Mutating a minibinder against a PutA RHH domain-containing protein

The target is a PutA RHH domain-containing protein from Pseudomonadota: MKTEMPEKPRTANVTVKLEDSERERIKSLAAAKKRTPHYIMREAIQNYLEQEEAEQRFITAAKASLAEYKKNGEHITLGEFSAWVKEAKTDPNAPMPLCHK

The starting minibinder has 92 residues: DIDIFDLLEELLEELRKKHKIDFDGPPKPGEIYVPYPKSVFKNGSSKTDALRMLKRLARKIRKSEDELSDEEVSELLSALFFIVPEFRRLSR

The two are predicted to dock like this:
Amino acid sequence: MKTEMPEKPRTANVTVKLEDSERERIKSLAAAKKRTPHYIMREAIQNYLEQEEAEQRFITAAKASLAEYKKNGEHITLGEFSAWVKEAKTDPNAPMPLCHK
Amino acid sequence: DIDIFDLLEELLEELRKKHKIDFDGPPKPGEIYVPYPKSVFKNGSSKTDALRMLKRLARKIRKSEDELSDEEVSELLSALFFIVPEFRRLSR
């Protein structure tokens, strides 16, 4: 018997104190977009978290890349990357540059 | 109107000139060393998300007079390198 509904996301009430100017900016933006202040605040939080978390993944990947280079010498130069970017503008199948020592 | 690749070329040139990065020299802290084409965006990401991240990085690169540390330059170069594979994937 398949009576299970999709599991709903859990929510919790959280209080964040805002300055009066911040509250006014949220209200104005919500009115302009024809959305609620709640919607605006949720979008802002979600966007901020996604951007910060993505940036932390970049930092972690950069540190890992340096560690790999120190172990094996494999790299690409910034010139090789720059040249590939120019090629990729007109060729969506342009191969990424190969690492070398 | 903004092509992500045009913006990316612009940012790479700014890094080269402002931070005196030797494009043909041996890699140093603050340069791309080993490309890891890892997904740095979550599932359901879009071209808009990639463009938003690129604009965030552009703001960091275009700061006036403030020096970027070697670590910050390395982060920016790696981020630029990682955005392009994701943009290609999201464009399919």
């Amino acid at each position: 018997m398949k009576t299970e509904m999709p599991e709903k996301p859990r929510t919790a009430n959280v209080t964040v104190k805002l300055e009066d100017s911040e509250r006014e900016r949220i209200k104005s933006l919500a009115a302009a977009k024809k959305r609620t202040p709640h919607y605006i605040m949720r979008e802002a939080i979600q966007n901020y978290l996604e951007q910060e978390e993505a940036e932390q993944r970049f930092i972690t990947a950069a540190k890992a890349s340096l560690a790999e280079y120190k172990k094996n010498g494999e790299h690409i130069t910034l010139g090789e990357f720059s040249a590939w970017v120019k090629e990729a503008k007109t060729d969506p199948n342009a191969p990424m540059p190969l690492c070398h020592k | 109107d903004i092509d992500i690749f045009d913006l990316l070329e612009e940012l790479l040139e700014e890094l080269r000139k402002k931070h005196k990065i030797d494009f043909d020299g041996p890699p140093k802290p603050g340069e791309i060393y080993v490309p890891y084409p890892k997904s740095v965006f979550k599932n359901g990401s879009s071209k808009t998300d990639a463009l938003r991240m690129l604009k965030r990085l552009a703001r960091k690169i275009r700061k006036s007079e403030d020096e970027l540390s070697d670590e910050e330059v390395s982060e920016l170069l790696s981020a630029l390198f990682f955005i392009v594979p994701e943009f290609r994937r999201l464009s399919r």

Every structure here is modeled, so read each effect on binding as a prediction rather than a measurement.

What is the expected binding outcome of Y33A/M53I? Probably improved binding over the start, and both mutations carry forward. In a binder loop, Y33 rests against target L66 and Y69, while alanine reaches only Y69. In helix 2, isoleucine keeps methionine's contacts with target A54 and F58 and adds E55. The branched side chain may fit more snugly, but neither mutation is tested alone.

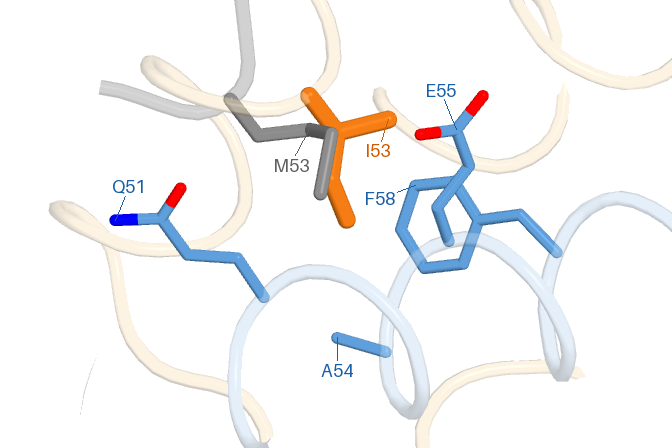
M53I beside target Q51, A54, E55 and F58, with the old side chain gray, the new one orange and target residues blue. Each close-up shows one of several predicted models, with close polar atoms joined by dashes; the description keeps to bonds found in a majority of the models.

What is the call on L12Q: keep, cut, or indifferent? Cut; predicted binding worsens sharply against the best design so far. L12, in binder helix 1, nestles against target L78, F81 and S82, and the variant has no reliable bound arrangement. A polar amide is probably a poor substitute for leucine on this largely hydrophobic patch.

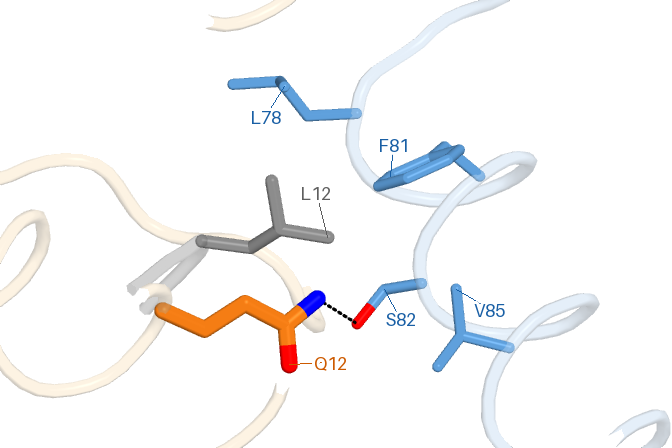
L12Q with target L78, F81, S82 and V85.

How would you characterize the binding outcome of E71R/E75D? Severely impaired binding is predicted. In binder helix 3, E71 touches target L66 and forms a salt bridge with K70, while E75 lies against target K63. The variant cannot be placed with confidence. Arginine may repel K70 and the shorter aspartate may lose reach, though their effects cannot be separated.

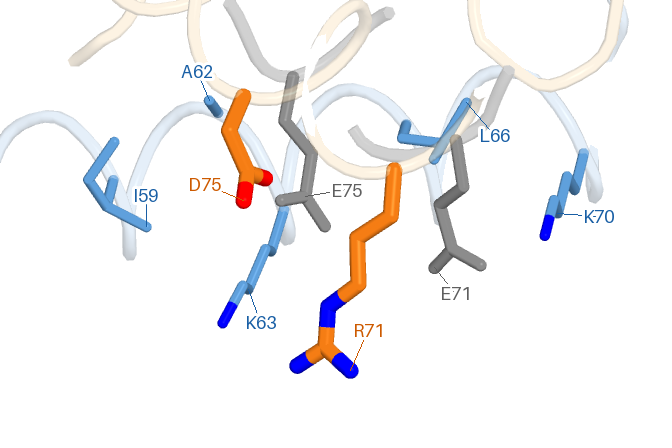
E71R/E75D with target I59, A62, K63, L66 and K70.

Does G25R/F81P help or harm binding? It is predicted to harm it greatly. Loop residue G25 only grazes target T77, but binder F81, in helix 3, sits among target I76, F81, W84, M96 and P97. No convincing complex emerges after the change. Proline removes the aromatic ring and tends to disrupt helices, making it the likelier culprit.

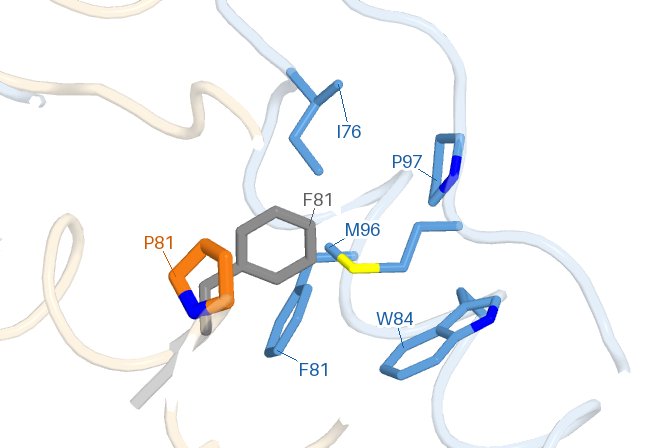
Binder F81P with target I76, F81, W84, M96 and P97.

Would E9W/A79F bind more weakly than the best design so far, or more strongly? Much more weakly, the prediction says, with no dependable fit. E9, in binder helix 1, contacts target K86 and pairs with the charge of K89, which tryptophan cannot do. A79, in helix 3, lightly touches target F58 and A62, where a ring may lack room. Either mutation could be responsible.

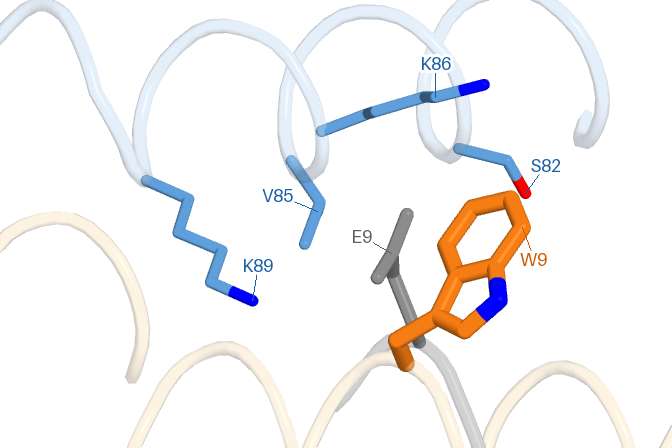
E9W with target S82, V85, K86 and K89.

Does D6F/R52H reduce binding to the target? Yes, predicted binding falls steeply. D6, in binder helix 1, makes a salt bridge with target K89, and R52, in helix 2, leans on target Q51. The new contacts are too uncertain to read. Losing an acid beside K89 is a plausible cost, but the histidine may matter too.

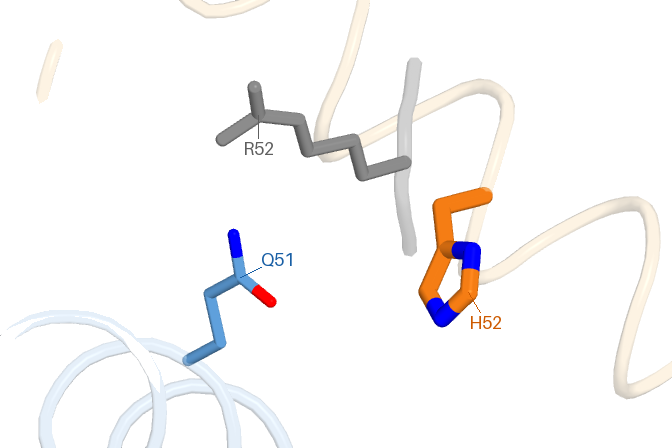
R52H with target Q51.

What should we expect from K60S? Greatly diminished binding in the model. K60, in binder helix 2, forms a salt bridge with target E55, and the serine variant finds no clear placement. A short, neutral side chain cannot replace that pairing, although this contact alone hardly explains so large a drop.

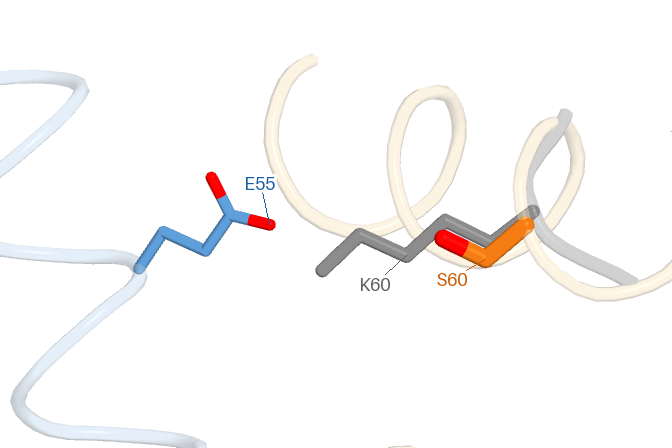
K60S with target E55.

Is A79Y/V84I one to keep, cut, or shrug at? Cut; computed binding is far worse. Both sites lie in binder helix 3, where A79 skims target F58 and A62, and V84 meets target F81 and W84. The variant gives no trustworthy complex. A second setback involving a ring at 79 suggests crowding, but each comes with another mutation.

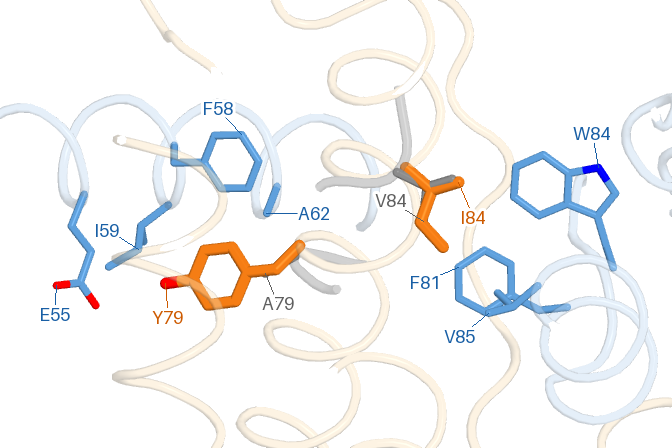
A79Y/V84I with target E55, F58, I59, A62, F81, W84 and V85.

How does binding fare with I83Y? It is predicted to be badly impaired. I83, in binder helix 3, presses against target F58, and with tyrosine the binder's position becomes uncertain. Aromatic rings often pair well, but this spot probably cannot accommodate the longer side chain and its hydroxyl.

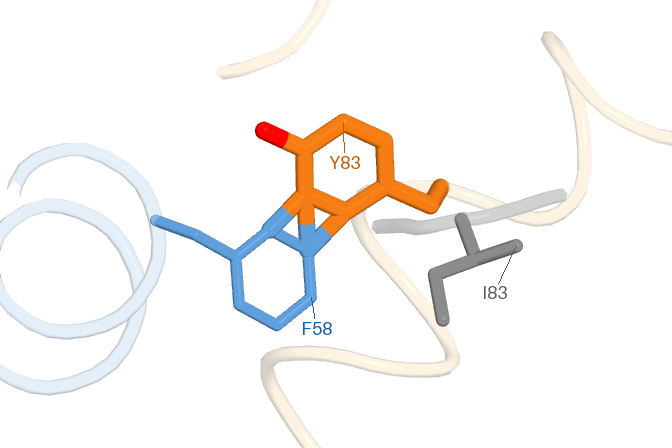
I83Y with target F58.

Put plainly, does P35I/P37L help or harm? It harms predicted binding substantially. In the binder's loop, P35 sits against target S65 and L66, and P37 brushes S65. The replacements yield no credible bound structure. Both are hydrophobic, so the missing ingredient may be proline's restraint on the backbone.

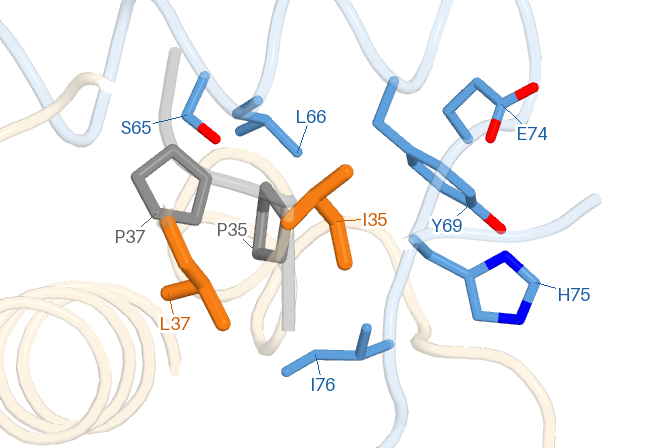
P35I/P37L with target S65, L66, Y69, E74, H75 and I76.

Would S78A make binding weaker or stronger? Weaker, by prediction. Serine and alanine both contact target A62 from binder helix 3, so the local packing does not explain the result. Farther along the helix, binder E71 loses its contact with target L66 and its salt bridge with K70, suggesting an indirect effect on how the helix sits.

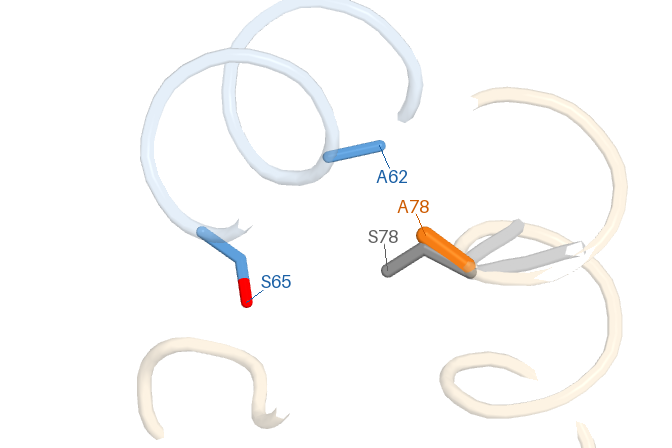
S78A with target A62 and S65.

Does F82N reduce binding? No, it increases predicted binding, and N82 joins A33 and I53 in the best design so far. In binder helix 3, F82 lies against target A61, A62 and S65, whereas asparagine only grazes F58 and A61. Binder E75 gains a salt bridge with target K63 and contact with L66, while binder P27 loses target Y69. Removing bulk may let the helix settle better.

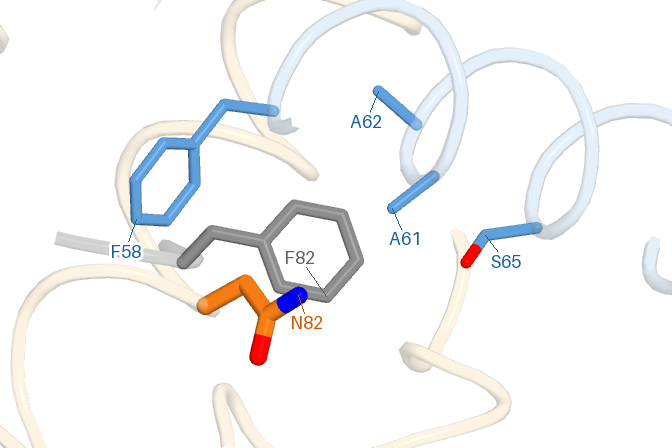
F82N with target F58, A61, A62 and S65.

What is the expected effect of F23P/R52N? Probably improved binding, and both mutations are retained. Loop residue F23 touches target L78, G79 and S82. Proline gives up that packing but preserves the backbone hydrogen bond with G79, and its backbone adds one to target T77. In helix 2, N52 lacks arginine's steady contact with target Q51 at this stage. A stiffer loop could explain the gain, but the credit cannot be divided.

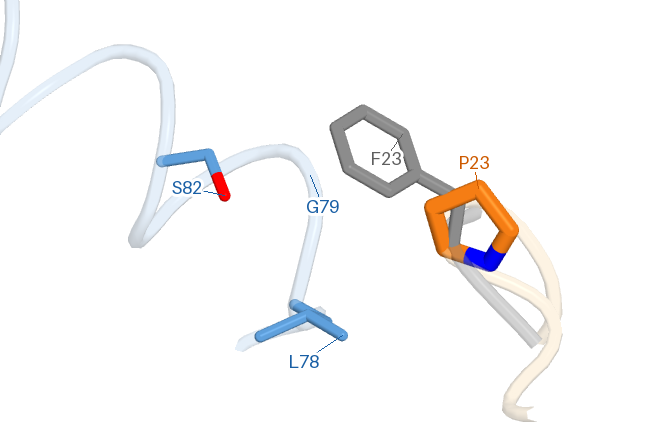
F23P with target L78, G79 and S82.

Keep, cut, or indifferent on Y36R/F41K? Indifferent; predicted binding is about flat, so the best design so far stands. In the binder's loop, Y36 contacts target E74, H75, I76 and C99 and hydrogen bonds to the backbones of E74 and P97. Arginine retains C99 and bonds through its backbone to target S65. K41 trades packing against target R57 and F58 for a backbone bond to R57. New contacts from binder K38 and V40 may offset the losses, which include binder E75's salt bridge.

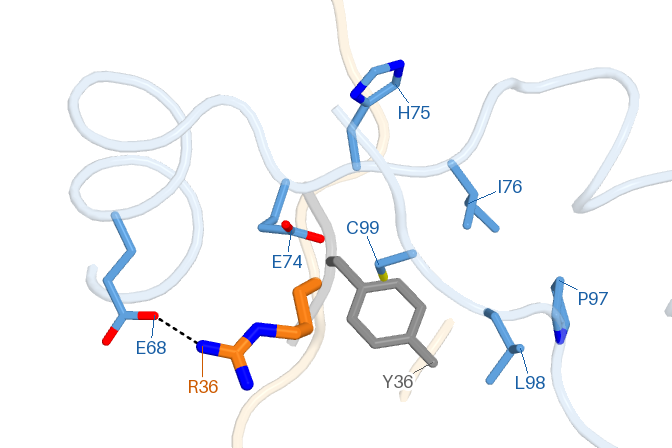
Y36R with target E68, E74, H75, I76, P97, L98 and C99.

How would you describe binding after R56E/L76Q? Impaired, according to the model. R56, in binder helix 2, forms salt bridges with target E52 and E55, whereas glutamate puts a like charge beside E55. In helix 3, L76Q removes only a faint touch on target I59. The charge reversal is the more obvious cause, though it is not isolated and contacts elsewhere also disappear.

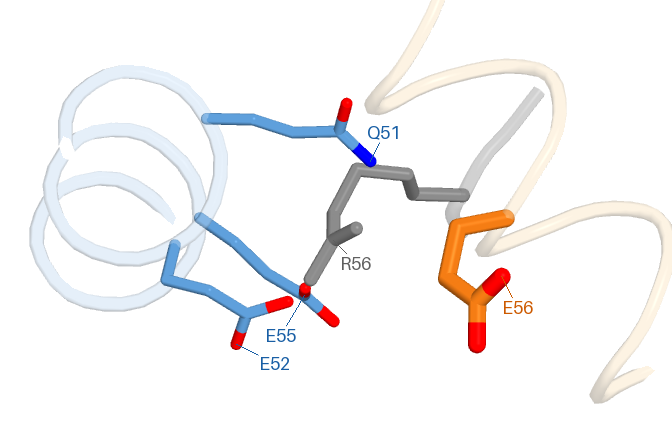
R56E with target Q51, E52 and E55.

Is D49Q/R88Q a help or a harm? It helps predicted binding, and both mutations carry forward. In binder helix 2, D49 has no steady partner, while Q49 touches target Q51 and hydrogen bonds to it through the backbone. In helix 3, Q88 keeps arginine's bonds to the backbone of target P92 and A94 but drops D91. Binder Y36 and V40 gain target M96, and binder N43 bonds to target A54. Together these gains may outweigh the losses, among them binder K60's salt bridge.

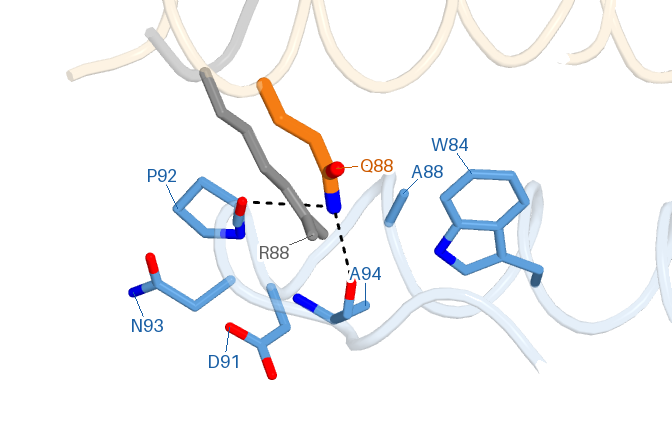
R88Q with target W84, A88, D91, P92, N93 and A94.

Would A50M/R92Q bind more weakly or more strongly? Probably neither; the predictions are roughly equal, and the variant is set aside. In binder helix 2, methionine reaches target F58, where A50 makes no lasting contact. At the binder's C-terminus, glutamine loses R92's hydrogen bond to target N93 and only brushes P92 and N93. The effects may cancel, or both may be small.

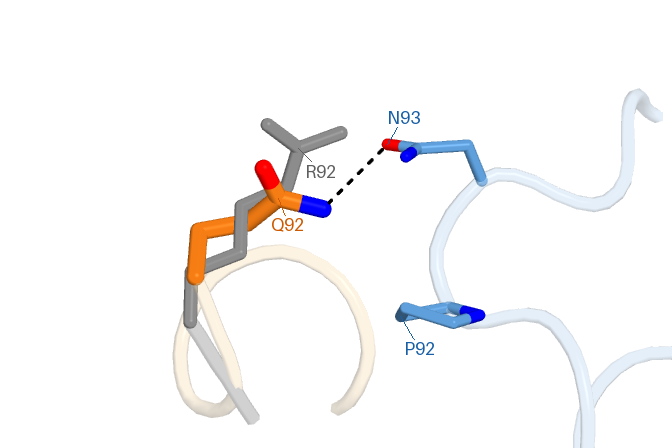
R92Q with target P92 and N93.

Does P23L/K38F reduce binding? Yes, the predicted loss is large. In the binder's loop, L23 keeps proline's backbone bonds and even adds packing against target L78 and G79. F38 loses lysine's contact with target E68. Elsewhere, binder E9 parts from target V85 and K86, and binder P35 from target Y69. A looser loop or the missing positive charge near E68 could be to blame.

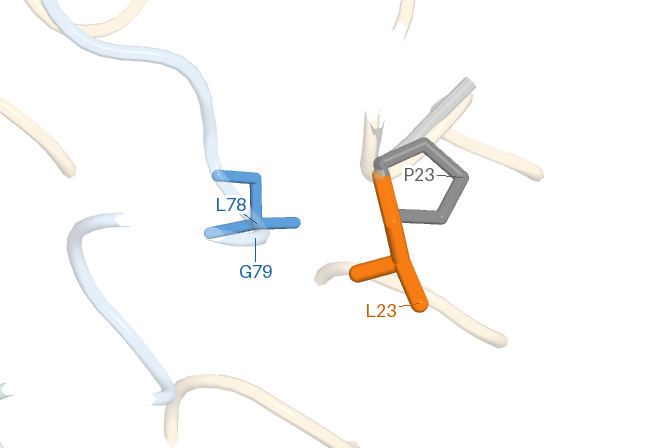
P23L with target L78 and G79.

The best design overall carries F23P/Y33A/D49Q/R52N/M53I/F82N/R88Q and is predicted to bind far better than the start: DIDIFDLLEELLEELRKKHKIDPDGPPKPGEIAVPYPKSVFKNGSSKTQALNILKRLARKIRKSEDELSDEEVSELLSALFNIVPEFQRLSR

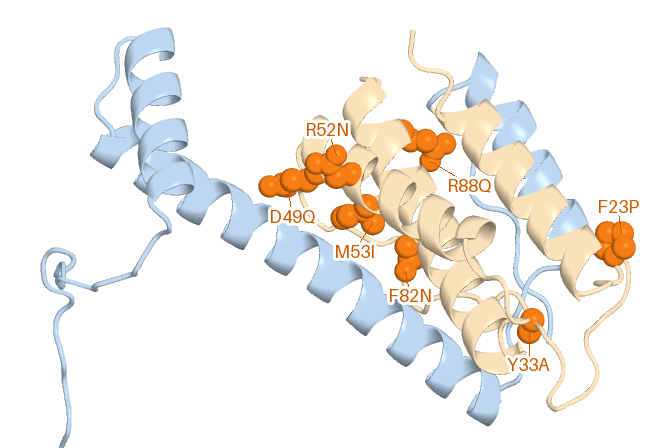
The final complex, with the target pale blue, the binder pale orange and side chains that differ from the start as orange spheres.

The predictions favor a binder that covers the target's hydrophobic patches with closely fitting side chains. That means leucine at binder position 12 against target L78 and F81, phenylalanine at 81 among target I76, W84 and M96, and isoleucines at 53 and 83 against target F58. Around these they favor complementary charges: acids at binder 6 and 9 for target K89, an acid at 71 for target K70, and arginine at 56 for target E52 and E55. They also favor binder prolines at 23 and 35 and glutamines at 49 and 88, although these preferences, like many of the others, rest on paired mutations.

Single mutations give the clearest support to binder L12, K60, S78, N82 and I83, even though K60's salt bridge is absent from the final model. The predictions argue against a polar residue at 12, aromatic bulk at 82, 83 and probably 79, proline at 81, and charges that match their target neighbors.